Minibinder edits against a helix-turn-helix DNA binding domain protein

The binder covers a surface of this helix-turn-helix DNA binding domain protein made up of the N-terminal helix, an exposed β-strand, and a loop leading into another helix.

Target sequence: MLRDLIQHAGGLGAGVHFAPIHDEPDLLGYFLPNRRIIVVKLGLTSAQSRWVLAHECGHAFYHHRCSGMSANDAAERQANAYAARLLIDPREYARLEAINPDQHWLADEFGISVDGIFAYEAYCLTRLRGVTYTDARMGINQWAHRSVPA

Starting binder, 91 residues: SNSPNNNDVIIIEAGGATREDLAQYFRQVLEDAPVGTTITFVFIESEMTDAMVRRYAAILRAVLGREPGRFEITSIEKTETELEITVRVVR

This is the structural model for those sequences.
Amino acid sequence: MLRDLIQHAGGLGAGVHFAPIHDEPDLLGYFLPNRRIIVVKLGLTSAQSRWVLAHECGHAFYHHRCSGMSANDAAERQANAYAARLLIDPREYARLEAINPDQHWLADEFGISVDGIFAYEAYCLTRLRGVTYTDARMGINQWAHRSVPA
Amino acid sequence: SNSPNNNDVIIIEAGGATREDLAQYFRQVLEDAPVGTTITFVFIESEMTDAMVRRYAAILRAVLGREPGRFEITSIEKTETELEITVRVVR
Repeated sequence: MLRDLIQHAGGLGAGVHFAPIHDEPDLLGYFLPNRRIIVVKLGLTSAQSRWVLAHECGHAFYHHRCSGMSANDAAERQANAYAARLLIDPREYARLEAINPDQHWLADEFGISVDGIFAYEAYCLTRLRGVTYTDARMGINQWAHRSVPA
Repeated sequence: SNSPNNNDVIIIEAGGATREDLAQYFRQVLEDAPVGTTITFVFIESEMTDAMVRRYAAILRAVLGREPGRFEITSIEKTETELEITVRVVR
């Protein structure tokens, strides 16, 4: 629920503002490190708002000095991993993925943008060595959960 | 959390927002809010006019009216730059 994430940001010492973002049409949110204010774009869906707010909480948690939504940036990777860990219970993910591994279906079950599932699988799971493709289910011996990257 | 139970403060810089965006946001915040929850919507403007107050209040009232009797507006307060509307979930 969005209220819980606003409270979570407050626990990190960050305020949350909802505002239009006019100058950068692809920008859905950002973190102002000096003021410790998270801005989330108005007009997003509930799933988008949850993912974006959790991502910006990652910037607040790590005290990042720059903002951006690039998954290839180290700070962006940390923020994505933080958000995915915050929004996705590893036990529930393992249960649901064993039923249906479709990323869009999983995103709907968690009530987040599919980008959250992409981030969880990219940054919060580790593919285990030694799994053979001929005899193993993808989920049973191929994933290990890991801590949020430093 | 250190915040009081049932008293959430939501800050909105609504300049340029459409009615639809604001209404969707209000529905998201109020969705599944438990009985006894108090939510204060704080609208921030460079100059808060009476027309802005009427518009924000009307949009919020339209959203609340979709669930008659579930919500109560407990206060509306305005300064030169802020409008605060407090809503309580009563059912």

Initially, the binder's first strand pairs with target F18 and lies along H17, while its first helix covers target F18, L42 to L44, and S46. All structures and binding effects described here come from computation, not laboratory measurement. Each mutant is made from and compared with the incumbent, the best design so far. Edited positions always belong to the binder.

Mutant 1. Loop residue E31 has no steady target contact. Is E31->A better, worse or a tie? Prediction: worse. The model cannot place the mutant confidently, and the contacts do not explain why.

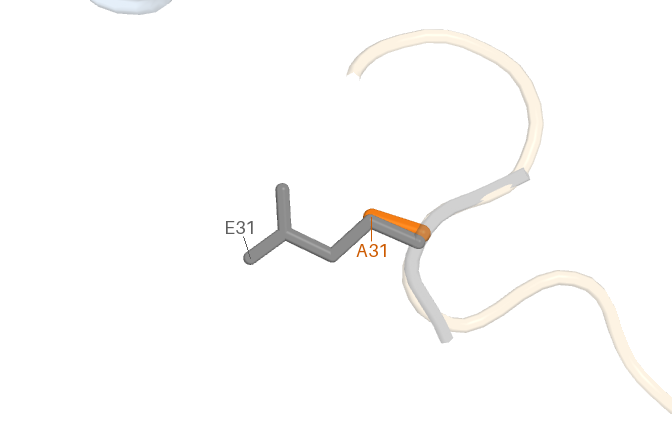
E31->A, with no target residue near enough to draw; close-ups show the old side chain gray, the new one orange and target residues blue. These views use one predicted model apiece and draw its polar contacts as dashes; the discussion ignores those that don't recur across predictions.

Mutant 2. Q28, in the first helix, hydrogen-bonds to the target's L44 backbone and rests against S46. After Q28->L, does binding go down? Prediction: no, it stays about level, and the edit is not kept. Leucine still meets target S46 but lacks the hydrogen bond, which seems dispensable here.

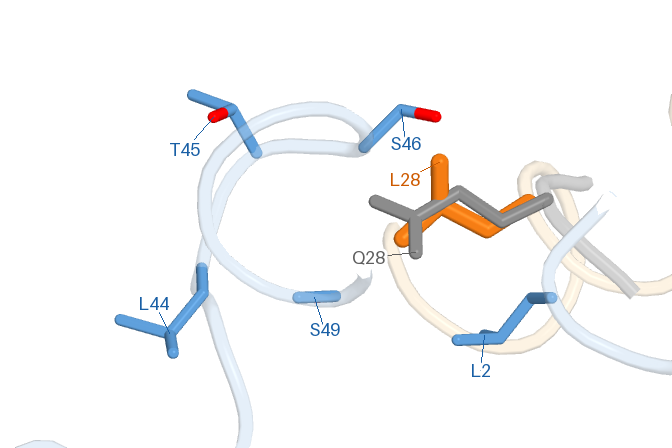
Q28->L with target L2, L44, S46 and S49.

Mutant 3. Is E31->H, at the same loop position with no steady contact, deleterious to binding? Prediction: yes. No reliable pose emerges, and again there is no lost contact to blame.

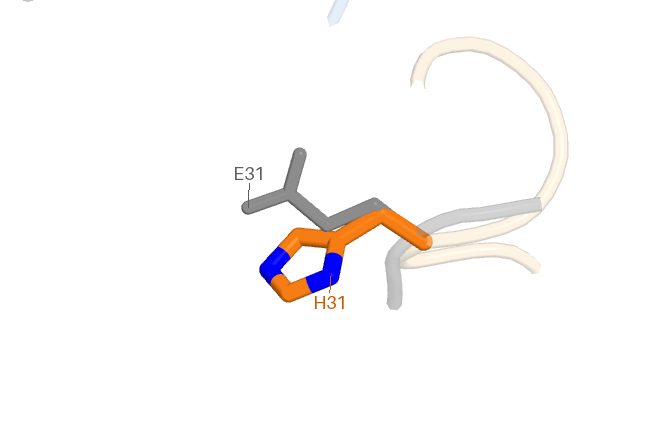
E31->H, with no target residue within drawing range.

Mutant 4. Q24, in the first helix, hydrogen-bonds to the target's L44 backbone. If Q24->H is introduced, does binding drop? Prediction: yes, it drops. The binder's placement becomes uncertain. Perhaps the shorter, stiffer histidine cannot reach the backbone as glutamine does.

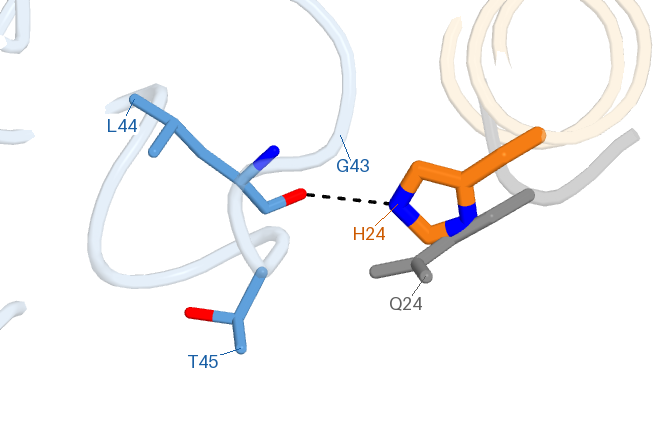
Q24->H beside target G43, L44 and T45.

Mutant 5. Loop residue D32 only grazes target M1. Does D32->M rate as better, worse or a tie? Prediction: worse. The complex is not confidently modelled, and so faint an original contact offers little explanation.

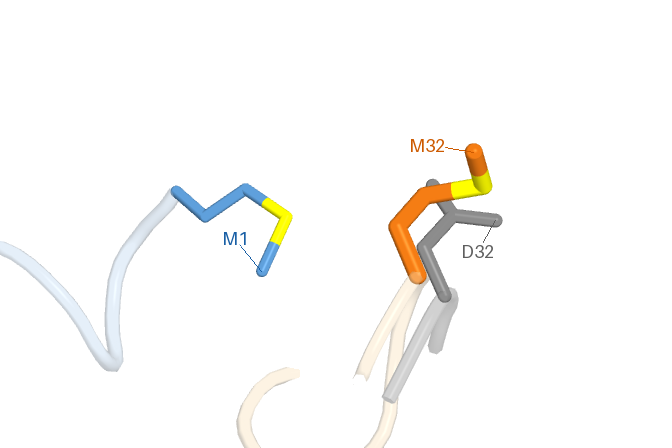
D32->M near target M1.

Mutant 6. L22, in the first helix, makes marginal contact with target L42. Does binding fall after L22->W? Prediction: yes, it falls. No dependable pose is found; tryptophan may be too bulky for this spot on the helix.

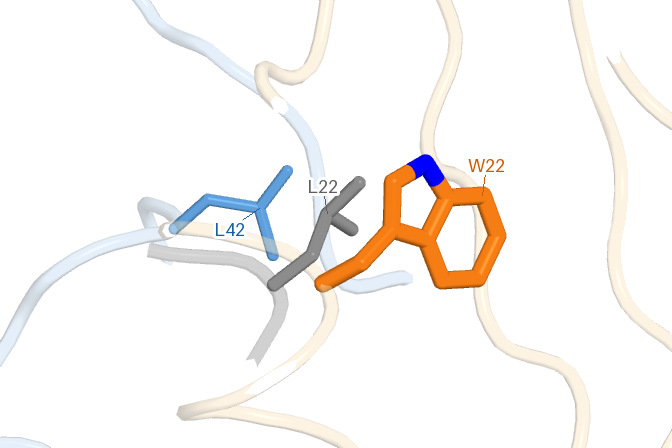
L22->W near target L42.

Mutant 7. D21, in the same helix, lies against target G43. Is D21->T harmful to binding? Prediction: yes. The model cannot settle on a pose. Losing the charge could matter, as could β-branched threonine's poor fit to helices.

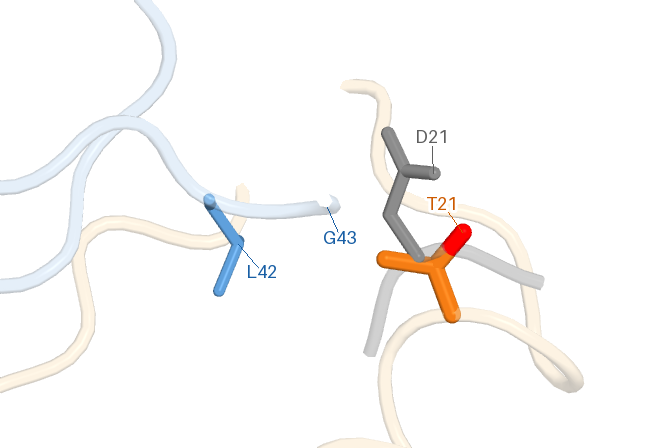
D21->T beside target L42 and G43.

Mutant 8. I10, in the first strand, brushes target I6 and F18. With I10->F introduced, does binding go down? Prediction: no, it rises greatly, and this mutant becomes the incumbent. F10 packs against target I6, suggesting that the larger ring reaches hydrophobic surface that isoleucine hardly used. Binder D8 loses its hydrogen bond to target Q7 but gains packing with R3. Binder E13 now packs against target H17, and binder Q24 bonds to the target's G43 backbone.

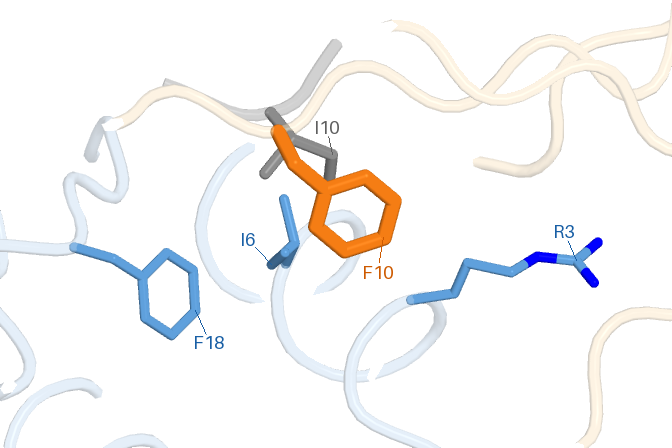
I10->F among target R3, I6 and F18.

Mutant 9. E13, in the loop after that strand, packs against and hydrogen-bonds to target H17, and pairs with F18 backbone to backbone. Is E13->I better, worse or a tie? Prediction: far worse. The pose is no longer reliable. Isoleucine's side chain cannot hydrogen-bond to histidine and is shorter than glutamate's, and either may contribute.

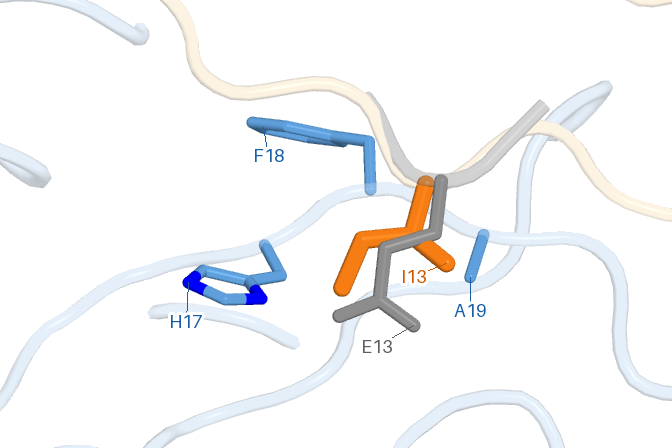
E13->I overlaid on the earlier pose, with target H17, F18 and A19.

Mutant 10. Loop residue A17 lightly touches target P20 and L42. After A17->L, does binding weaken? Prediction: yes, sharply. The model finds no convincing placement, possibly because the loop has room only for a small side chain.

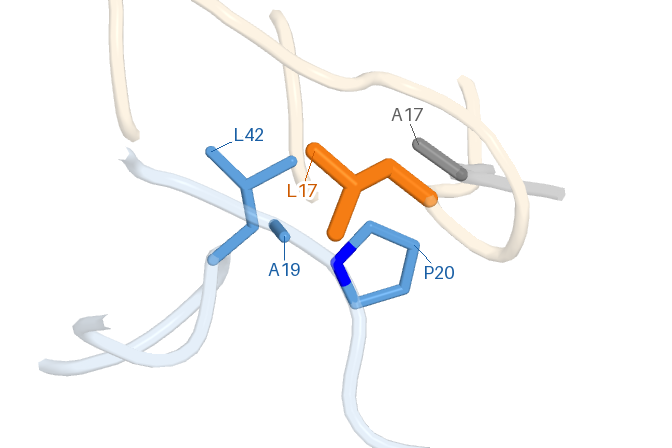
A17->L overlaid on the earlier pose, with target A19, P20 and L42.

Mutant 11. Is E13->D, which shortens the side chain that meets target H17 beside the F18 pairing, deleterious? Prediction: yes, severely. D13 keeps the hydrogen bonds to target H17 and F18, and binder I12 gains contact with target L42, but the packing against H17 disappears. Taken with isoleucine, this suggests that the position needs glutamate's reach in this pose, and that charge alone is insufficient.

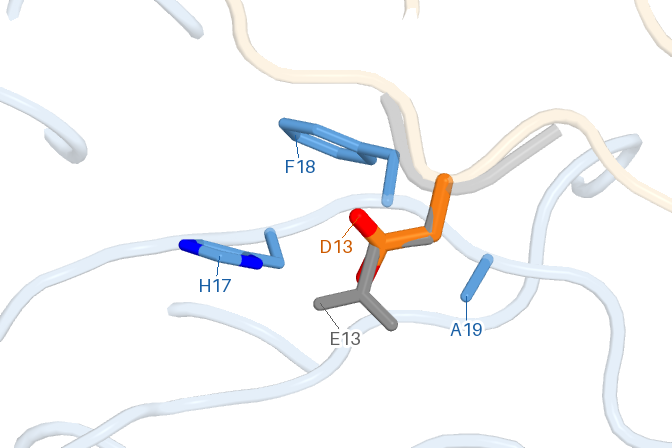
E13->D with target H17, F18 and A19.

Mutant 12. N7, in the first strand, has no consistent target contact. If N7->I is introduced, does binding drop? Prediction: no, it goes up, and the incumbent now carries I7 and F10. I7 packs against target R3 and Q7, probably using their nonpolar stems, and the pose shifts. Binder F10 leaves target I6 to pair with the F18 backbone, and both it and binder I12 pack against H17. Binder D8 loses its packing and salt bridge with target R3. The strand appears to have slid into a more favorable register.

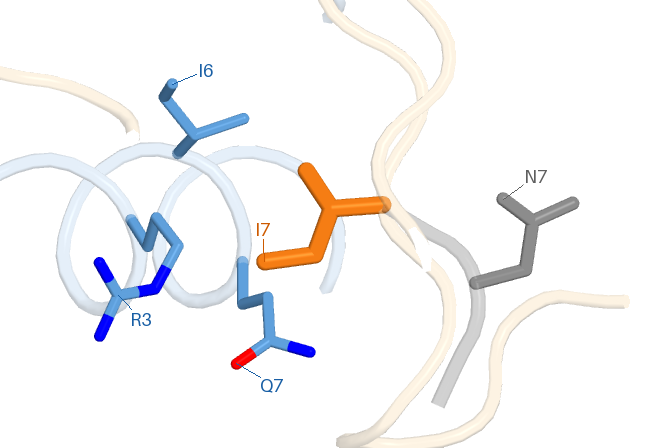
N7->I with target R3, I6 and Q7, the old binder overlaid on the new pose.

Mutant 13. The backbone of E31 now hydrogen-bonds to target R3. On this incumbent, is E31->A better, worse or a tie? Prediction: far worse. A31 has no steady contact, and the pose slips toward the earlier arrangement. Binder D8 regains target R3 and binder I7 loses it, while binder F10 trades target H17 and F18 for I6. Since the lost bond at position 31 involves its backbone, the side chain probably acts indirectly, perhaps by shaping the loop.

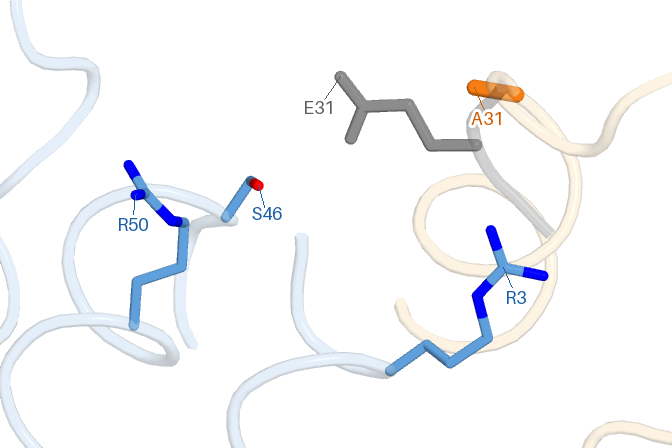
E31->A with target R3, S46 and R50.

Mutant 14. I12, in the first strand, packs against target H17 and pairs with the F18 backbone. After I12->D, does binding go down? Prediction: no, it goes up, and D12 joins the incumbent. Aspartate keeps both contacts and adds a hydrogen bond to target H17 and packing with A19, while binder E13 gains contact with target P20. The shift seems to have put position 12 where a polar partner for the histidine is useful.

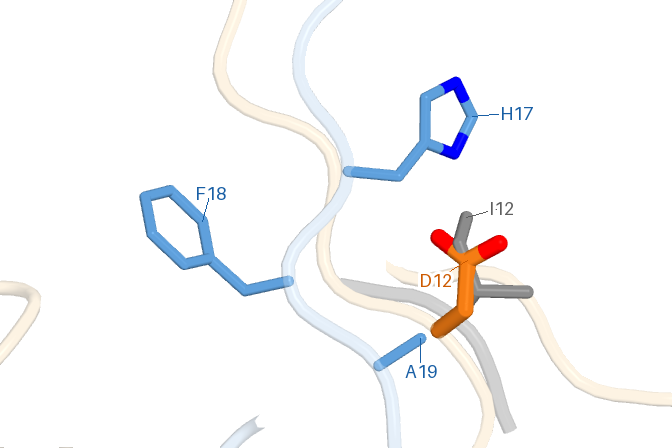
I12->D with target H17, F18 and A19.

Mutant 15. E31 still bonds to target R3 through its backbone. Is E31->M deleterious? Prediction: no, it is about neutral, and E31 stays. Methionine preserves that bond. A long, flexible side chain may matter more than charge here, although alanine and histidine were tried on earlier incumbents.

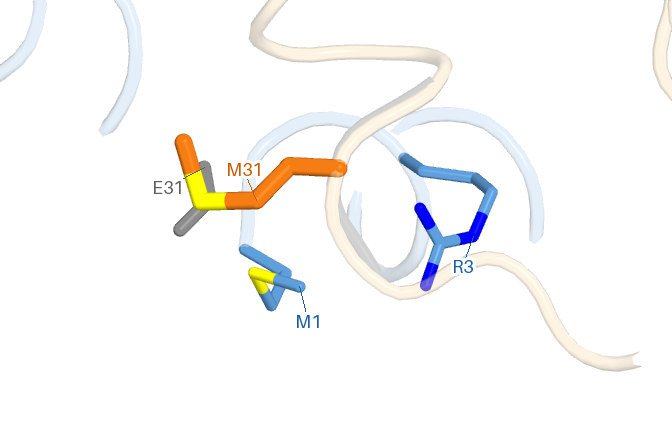
E31->M near target M1 and R3.

Mutant 16. L30, in the first helix, hardly contacts target R3. With L30->D introduced, does binding drop? Prediction: yes, steeply. D30 also only skims R3, so the contacts do not explain the loss. Leucine may instead support the binder's own fold.

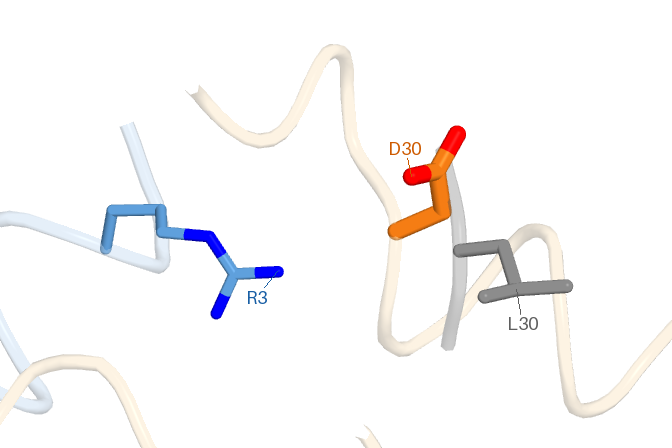
L30->D near target R3, the old binder overlaid on the new pose.

The best design overall is mutant 14, which combines N7->I, I10->F and I12->D. It is predicted to bind far better than the start, with a confidently modelled interface.

Final binder: SNSPNNIDVFIDEAGGATREDLAQYFRQVLEDAPVGTTITFVFIESEMTDAMVRRYAAILRAVLGREPGRFEITSIEKTETELEITVRVVR

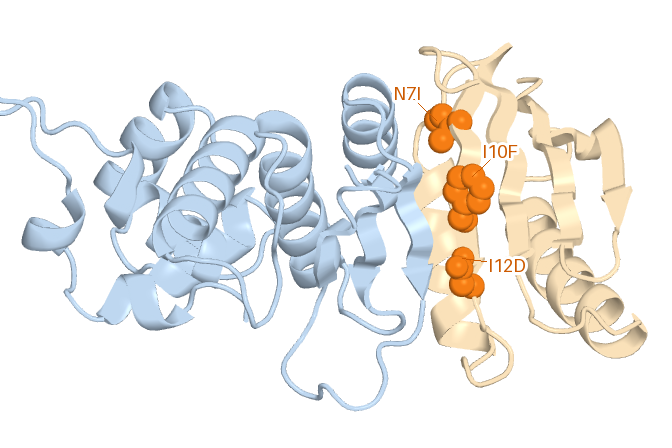
The whole final complex, with the target pale blue, the binder pale orange and the changed side chains as orange spheres.

For this target, the predictions favor a binder strand paired with target V16 and F18. It carries hydrophobic I7 against target R3, I6 and Q7, V9 against I6 and F18, aromatic F10 against V16 and H17, and I11 against L42. Binder D12 supplies a hydrogen-bonding partner for target H17, and E13 reaches target P20 and H22.

On the binder's helix, aromatic Y25 covers target F18 and L42 and bonds to the backbone of K41, G43 and L44. Binder Q28 meets target L2 and S46, though leucine was tolerated in the starting design. The backbones of binder V29, E31 and D32 hold target R3, with glutamate or methionine favored at 31.

On the incumbents where they were tried, the predictions disfavor bulkier residues at binder positions 17 and 22, shorter ones at 13, aspartate at 30, and alanine or histidine at 31. They also favor leaving D21, Q24 and D32 alone, though each faced only one substitution.